This study followed a 65-residue minibinder against a MerR family transcriptional regulator from Gammaproteobacteria, a member of a family of DNA-binding proteins that control transcription. Structures and binding outcomes alike were computed, never measured.

Target sequence: MATEYSISDLAAEFDITTRTIRFYEEKGLLAPQRSGNSRIYTPAERTKLKLILRGKRLGFTLEESRSIIEMYDPEHGNSDQLQSLLAKIREKQAHLEQQLHDIEVMMVDLGEAEKNCLDAIAAEEA
Starting design: SKHLTLREKLENQALDQLMAIVIMRIMFAQDLQADPNIPEKEKEHAKKQEKFAILGLKILKASKN

The predicted pose of the binder on its target:
């Protein structure tokens, strides 16, 4: 293929700095090839950058974007979209159970504060 | 048309978050497939992964009710 991108090509295309692109490489989200001192980005790397920037606009963390990218890597990923989804569902369930527990504790604390306030009001009216 | 419990509201929020992630997986696979400069082997892999991501989205949508 004739289609290779420099870091300047990508920075111009997506209206970002070359420093931002290097930051994504440091985070393991992009893996350009090297030709001497130059970074060479493939169409796949360009598509990864597009995902990263879209994810950022939509409020995704970089770790969420990396997880998506890794599932499509033929050399490292497996085709286990459903098992990955199951794991994420279980993570959300566990977090939800913790949130519900924390709310229950807060309700007990508020009940105690309510009782103390009512006792104080009654003492002032006596 | 019935009022949702707090648990049901939190479950729907978590499902919406998971659906957003799965939609991003689908969009990434579609971007890979749409680029004529990406090798066919990689496009075929993306197509297979997209199929399972779409199934996952369907599962999440059904669970929200």
């Amino acid at each position: 293929m004739a289609t290779e991108y420099s870091i300047s090509d990508l920075a111009a295309e997506f209206d970002i700095t070359t420093r931002t692109i290097r930051f994504y490489e440091e985070k393991g989200l992009l893996a350009p090839q090297r030709s001497g001192n130059s970074r060479i980005y493939t169409p796949a790397e360009r598509t990864k950058l597009k995902l990263i920037l879209r994810g950022k606009r939509l409020g995704f963390t970089l770790e969420e974007s990396r997880s998506i990218i890794e599932m499509y890597d033929p050399e490292h990923g497996n085709s286990d979209q459903l098992q990955s989804l199951l794991a994420k569902i279980r993570e959300k369930q566990a977090h939800l159970e913790q949130q519900l527990h924390d709310i229950e504790v807060m309700m007990v604390d508020l009940g105690e504060a309510e009782k103390n306030c009512l006792d104080a009001i009654a003492a002032e009216e006596a | 048309s019935k009022h949702l419990t707090l648990r049901e509201k939190l479950e729907n929020q978590a499902l919406d978050q998971l659906m957003a992630i799965v939609i991003m997986r689908i969009m990434f696979a579609q971007d890979l497939q749409a680029d004529p400069n990406i090798p066919e082997k990689e496009k075929e892999h993306a197509k297979k992964q997209e199929k399972f991501a779409i199934l996952g989205l369907k599962i999440l949508k059904a669970s929200k009710n």

The starting design was a pair of helices joined by a loop, and its first helix made most of the contacts. Near the start of that helix, the binder's Leu6, Arg7 and Leu10 met the target's Leu96, Glu97, Leu100 and Ile103. Further along, Leu18 lay against the target's Lys88, Ile89 and Lys92, and Phe28 sat among Thr47, Lys48, Leu51, Ile68, Ile69 and Tyr72. The binder's Asp31 paired with the target's Lys50 and Arg54. The loop touched Thr3 and Pro43, while the second helix added contacts with Tyr72, Pro74, Gln81, Leu82, Leu85 and Ile89. Each step below applied one or more mutations to the working design, the best version reached by then.

The first step combined F28S and L55T. Phe28, in helix 1, filled the mostly nonpolar patch described above; Leu55, in helix 2, only grazed the target's Leu82. Predicted outcome for the pair: a large loss of affinity, so the working design stayed as it was. The model gave no trustworthy pose, leaving the new contacts unknown. Serine's small, polar side chain probably could not replace the phenylalanine ring, though L55T may have contributed.

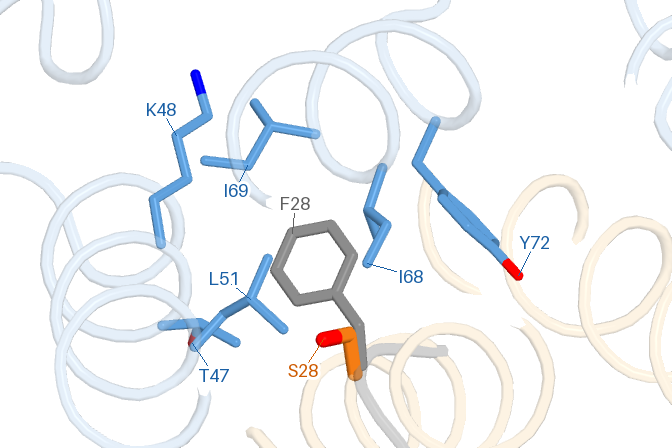
F28S laid onto the earlier design's pose, with the old side chain gray, the new one orange and the target's Thr47, Lys48, Leu51, Ile68, Ile69 and Tyr72 blue. Here and below, any dashes link polar atoms that lie close in one sampled model; the text goes by what most predictions agree on, which may be fewer bonds.

The next step paired I21E with R25K, both in helix 1. Ile21 packed against the target's Phe60. Arg25 touched Ile68 and Met71, hydrogen-bonded to Ser84 and, through its backbone, to Tyr72, and lay close to the like-charged Lys88. With the working design as the baseline, the pair was predicted to keep affinity about level, and it was not carried forward. Glu21 formed a salt bridge with the target's Lys88 but lost Phe60; Lys25 kept Ile68 and the backbone bond, but not Met71 or Ser84. The gains and losses may have offset one another.

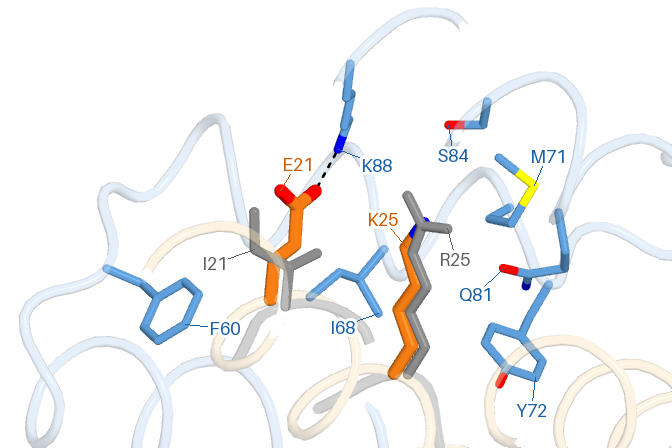
I21E and R25K, drawn with the target's Phe60, Ile68, Met71, Tyr72, Gln81, Ser84 and Lys88.

L18E and F28L came next. Leu18 packed on the target's Lys88, Ile89 and Lys92, and Phe28 still occupied its patch around Leu51 and Tyr72. Computationally, the binder carrying both mutations bound far less favorably than the working design, which was retained. No reliable pose emerged. A glutamate might have been expected to suit the two lysines, but losing nonpolar surface at both positions probably cost more; the shares of the two mutations cannot be separated.

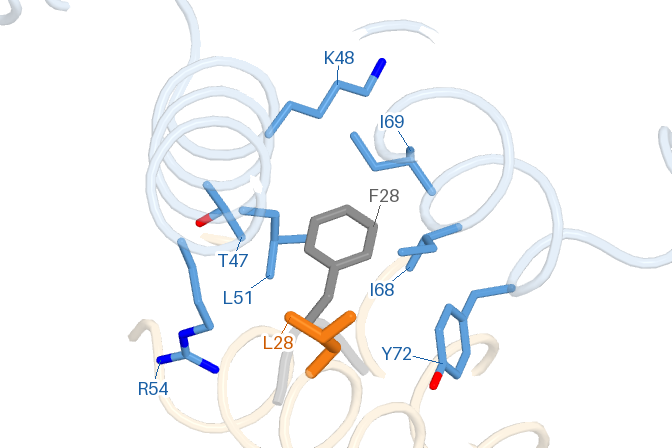
F28L, drawn with the target's Thr47, Lys48, Leu51, Arg54, Ile68, Ile69 and Tyr72.

The following step tested R7G with F28L. Arg7, near the start of helix 1, formed a salt bridge with the target's Glu97 and packed on Leu100, while Phe28 held the same contacts as before. If the two were introduced together, binding was predicted to weaken greatly, and the working design was unchanged. The new interface could not be modelled with confidence. Glycine has no side chain to pair with Glu97, a likely part of the loss, but F28L was present too.

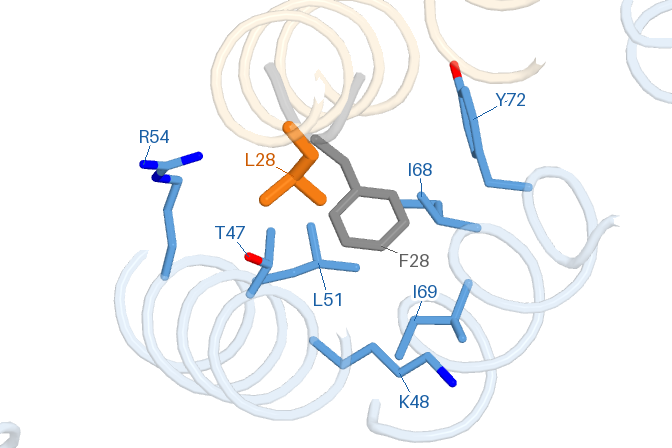
F28L laid onto the earlier design's pose, drawn with the target's Thr47, Lys48, Leu51, Arg54, Ile68, Ile69 and Tyr72.

A29E and I59L were then combined. Ala29, in helix 1, packed on the target's Tyr72; Ile59, in helix 2, made only marginal contact with Leu82. Against the working design, the pair was predicted to leave a much poorer binder, and neither mutation was kept. Again the pose was too uncertain to read. The larger, charged glutamate may have been poorly accommodated beside Tyr72, although I59L was not tested apart from it.

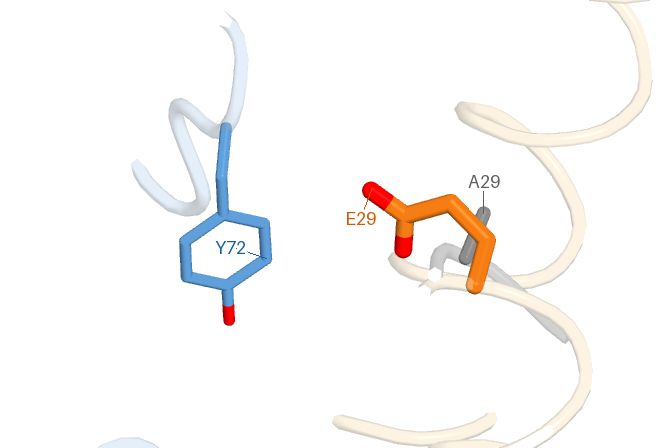
A29E, drawn with the target's Tyr72.

Three mutations followed: D31E, N37S and F52L. Asp31, late in helix 1, packed on the target's Lys50 and formed salt bridges with Lys50 and Arg54. Asn37, in the loop, hydrogen-bonded to Thr3 and touched Pro43. Phe52, in helix 2, packed on Gln81 and Leu82. Predicted outcome for the set: a large loss of affinity, with the working design left in place. No dependable pose showed where the new side chains went. D31E preserved the negative charge, so charge alone does not explain the result, and the three effects remain entangled.

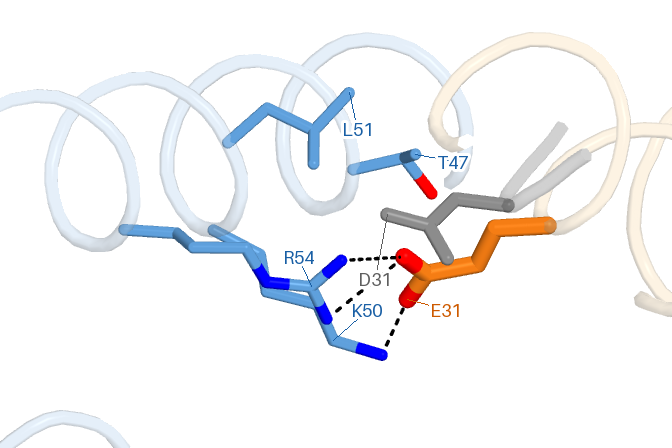
D31E, drawn with the target's Thr47, Lys50, Leu51 and Arg54.

R25Q and N37F were introduced next. Arg25 had its contacts with Ile68, Met71, Tyr72 and Ser84 and its like-charged neighbor Lys88; Asn37 had its hydrogen bond to Thr3 and its contact with Pro43. With the working design as the baseline, the pair was predicted to raise affinity, and both mutations were carried forward. Gln25 kept Ile68 and the backbone hydrogen bond to Tyr72, while Phe37 spread over Met1, Ala2, Thr3 and Pro43. Removing a positive charge near Lys88 may have helped, but the pair does not isolate that effect from the new ring in the loop.

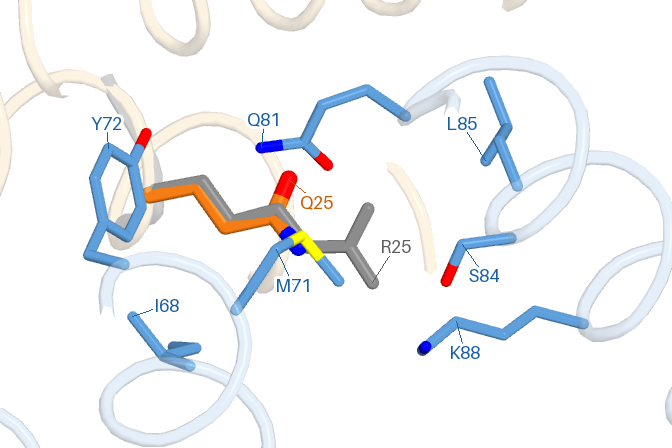
R25Q, drawn with the target's Ile68, Met71, Tyr72, Gln81, Ser84, Leu85 and Lys88.

On this new working design, L6E was joined with F52Y. Leu6, at the start of helix 1, packed on the target's Ile103, and Phe52 packed on Gln81 and Leu82. Computationally, the binder with both mutations bound far less favorably than the working design, so neither was adopted. The pose could not be trusted. Placing a charge where Leu6 had met nonpolar Ile103 was probably unfavorable, but the contribution of the tyrosine is unknown.

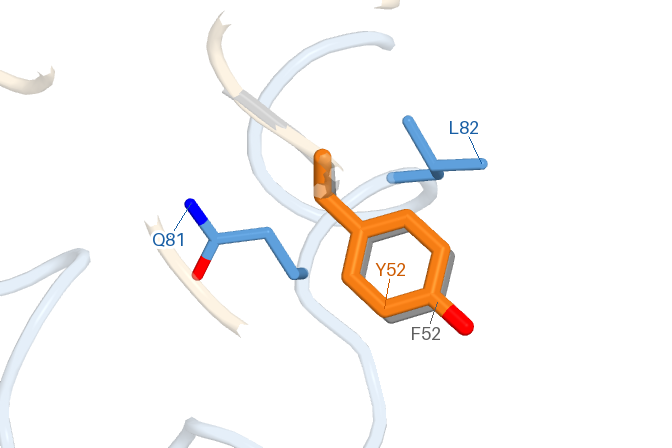
F52Y, drawn with the target's Gln81 and Leu82.

The next set was Q25E, I26V and G56N. Gln25 touched the target's Ile68 and hydrogen-bonded through its backbone to Tyr72; Ile26 and Gly56 lay at the edge of the interface, near Tyr72 and near Leu82 and Leu85. If all three were introduced, binding was predicted to stay about the same, and the working design was not replaced. Glu25 added contacts with Met71 and Tyr72, and Asn56 packed on Leu85. Elsewhere, Ala46 lost Tyr72, Phe52 lost Leu82 and Leu60 lost Ile89, which may have balanced the gains.

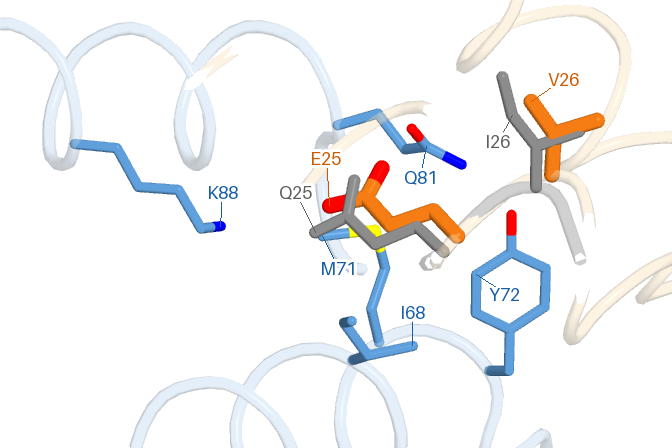
Q25E and I26V, drawn with the target's Ile68, Met71, Tyr72, Gln81 and Lys88.

M24Y and A46M made up the following step. Met24, in helix 1, packed on the target's Arg54 and Phe60; Ala46, in helix 2, packed on Tyr72. Against the working design, the pair was predicted to leave a much poorer binder, and it was set aside. No pose was firm enough to show the new contacts. Both replacements were larger, so crowding is a possible cause.

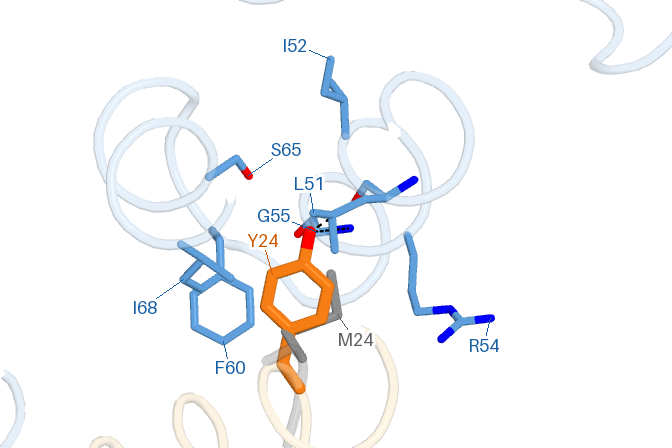
M24Y, drawn with the target's Leu51, Ile52, Arg54, Gly55, Phe60, Ser65 and Ile68.

Then came M27E, F37K and Q49N. Met27 packed on the target's Arg54, Phe37 covered Met1, Ala2, Thr3 and Pro43, and Gln49 packed on Tyr72. Predicted outcome for the three: a loss of affinity, plain but not among the largest. The working design remained. Glu27 gained a salt bridge with Arg54, and Asn49 kept Tyr72, but Lys37 held no steady contact and Phe28 lost Lys48 and Ile68. The lost nonpolar contact probably outweighed the added ion pair.

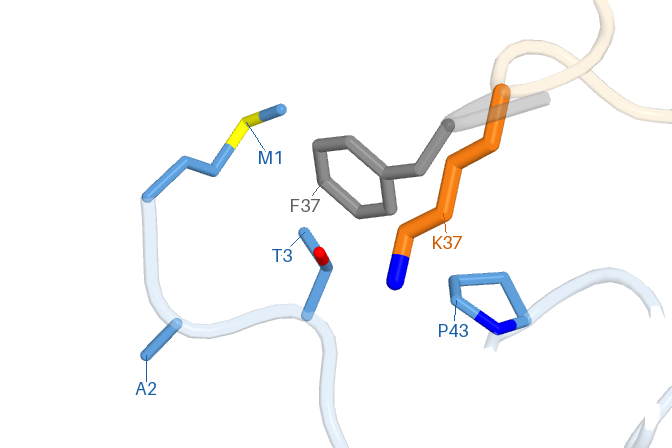
F37K, drawn with the target's Met1, Ala2, Thr3 and Pro43.

Q17W, F37L and E50M were tried together. Gln17 hydrogen-bonded to the target's Lys92, Phe37 packed on its four-residue patch, and Glu50 barely reached Tyr72. With the working design as the baseline, the set was predicted to lower affinity greatly, and none of it was kept. Trp17 packed on Glu64 and Lys92 but lost the hydrogen bond, Leu37 kept all but Ala2, and Met50 changed little. These modest differences do not account for so large a drop.

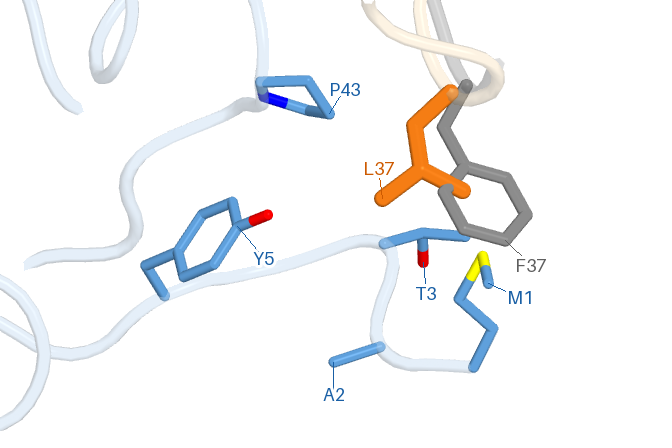
F37L, drawn with the target's Met1, Ala2, Thr3, Tyr5 and Pro43.

The next step combined F37K with H45F. Phe37 still covered its loop-facing patch, and His45, near the start of helix 2, packed on the target's Tyr72. Computationally, the binder with both mutations bound more favorably than the working design and took its place. Phe45 now packed on Tyr72, Asp73, Pro74, Gly77 and Asn78, with a hydrogen bond from its backbone to Asn78. Lys37 this time kept Thr3 and Pro43 and hydrogen-bonded to Tyr5. The broader contact of the nonpolar ring at position 45 was a likely source of the gain, though the two mutations were not separated.

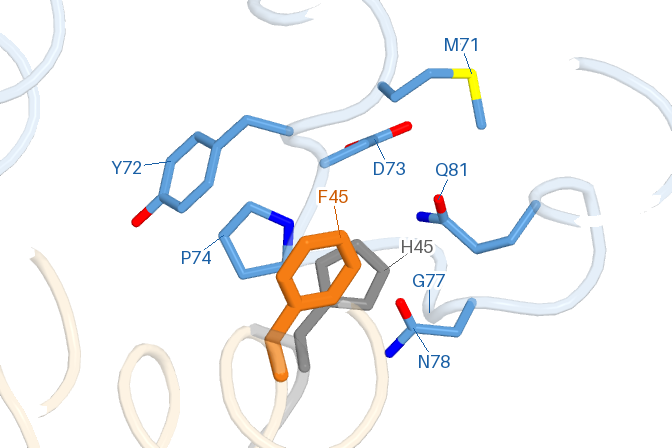
H45F, drawn with the target's Met71, Tyr72, Asp73, Pro74, Gly77, Asn78 and Gln81.

E11Q and F45H were then introduced. Glu11, in helix 1, packed on the target's Leu96, and Phe45 held its new contacts from Tyr72 to Asn78. If both were introduced, binding was predicted to weaken greatly, and the working design kept its glutamate and phenylalanine. His45 retained Tyr72, Asp73 and Pro74 and hydrogen-bonded to the backbone of Asp73, but lost Gly77 and Asn78; Gln11 only skimmed Leu96. Reduced nonpolar contact at position 45 fits the direction of the change, with E11Q a possible contributor.

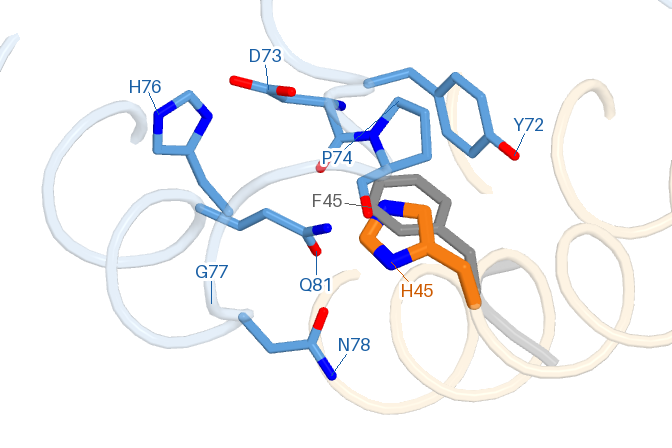
F45H, drawn with the target's Tyr72, Asp73, Pro74, His76, Gly77, Asn78 and Gln81.

L18Y and I21M came next, both in helix 1. Leu18 packed on the target's Lys88, Ile89 and Lys92, while Ile21 now reached Phe60, Glu64 and Ile68. Against the working design, the pair was predicted to leave a much poorer binder, and neither was carried forward. Met21 kept all three contacts. Tyr18 gained a hydrogen bond to the backbone of Lys88 but lost Ile89, and Gln17 lost its bond to Lys92. The larger, more polar tyrosine may have suited the Leu18 site poorly.

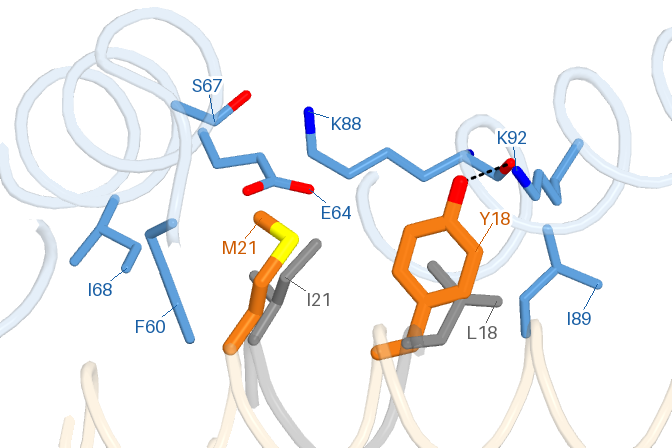
L18Y and I21M, drawn with the target's Phe60, Glu64, Ser67, Ile68, Lys88, Ile89 and Lys92.

L18A followed, together with A20S. Leu18 had the same three partners, and Ala20 packed on the target's Phe60. Predicted outcome for the pair: a large loss of affinity, leaving the working design intact. Ala18 made no steady contact, whereas Ser20 still packed on Phe60. Alanine was probably too small to fill the leucine's place; contacts made by Leu6, Glu11 and Gln17 also disappeared.

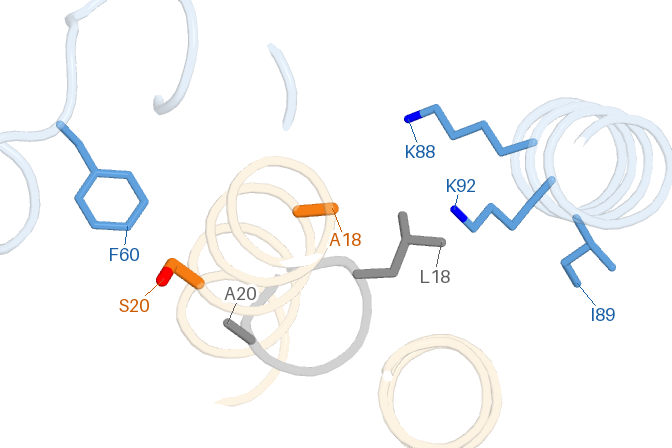
L18A and A20S, drawn with the target's Phe60, Lys88, Ile89 and Lys92.

The last step joined I21Y, A29L and K37Y. Ile21 packed on the target's Phe60, Glu64 and Ile68, Ala29 had no steady contact in this version, and Lys37 touched Thr3 and Pro43 and bonded to Tyr5. With the working design as the baseline, the set was predicted to raise affinity, and all three mutations were adopted. Tyr21 packed on Glu64, Ser67, Ile68 and Lys88 and hydrogen-bonded to Ser67; Tyr37 packed on Met1, Ala2 and Thr3; Leu29 barely touched Tyr72. Tyrosine's combination of an aromatic ring and a polar group may have suited the mixed surface around position 21, but the share of each mutation is unresolved.

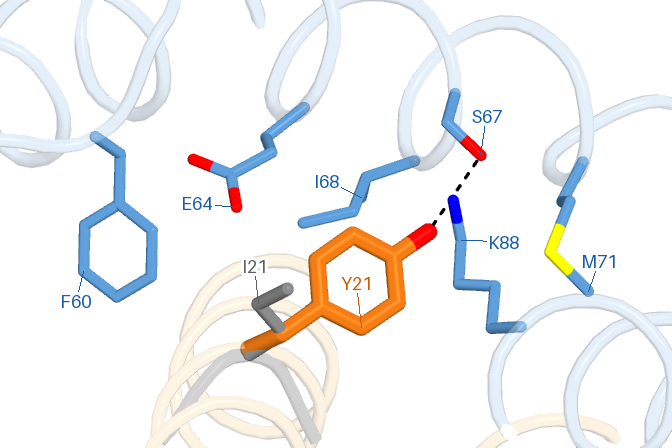
I21Y, drawn with the target's Phe60, Glu64, Ser67, Ile68, Met71 and Lys88.

This last version was the overall best, predicted to bind far better than the starting design. It differed from it by I21Y, R25Q, A29L, N37Y and H45F.

Final design: SKHLTLREKLENQALDQLMAYVIMQIMFLQDLQADPYIPEKEKEFAKKQEKFAILGLKILKASKN

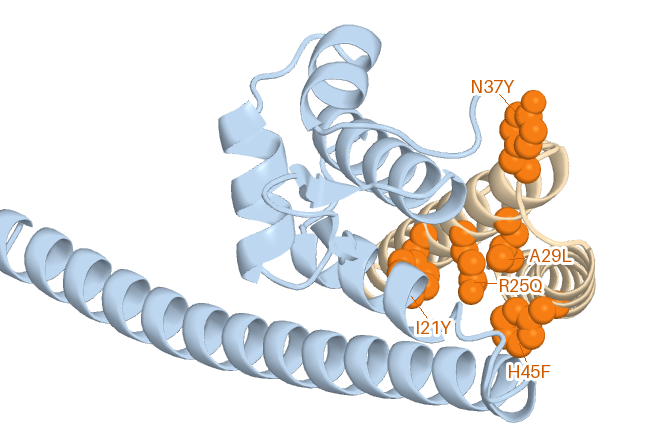
The whole final complex, target pale blue and binder pale orange, with the side chains that differ from the start shown as orange spheres.

Taken together, the predictions favored a first helix with a nonpolar face. Leucine at position 18 was the clearest case: glutamate, tyrosine and alanine there all accompanied large predicted losses, each with a different partner mutation. Phenylalanine at position 28 looked similarly important, since serine and leucine both fared badly, though never alone. Leu6 and Met24 were also best left in place on the limited evidence available.

Charge was favored where it had a clear partner: Arg7 facing the target's Glu97, and Asp31 facing Lys50 and Arg54. A new salt bridge was not enough by itself, as the sets containing I21E and M27E showed. Position 21 tolerated glutamate and did well with tyrosine, while position 25 accepted lysine, glutamine or glutamate, with glutamine in the best design.

In helix 2, the predictions favored a broad aromatic side chain at position 45, against the target's Tyr72, Pro74, Gly77 and Asn78, and gave no reason to replace Phe52. The loop at position 37 was more permissive: phenylalanine, lysine and tyrosine each appeared in an improved design, although lysine and leucine also appeared in weaker ones. The main things to avoid were shrinking or charging the nonpolar positions of helix 1 and giving up broad contact for a single polar one. Because nearly every lesson rests on combined mutations, single changes at positions 18, 28, 37 and 45 would be the most informative next tests.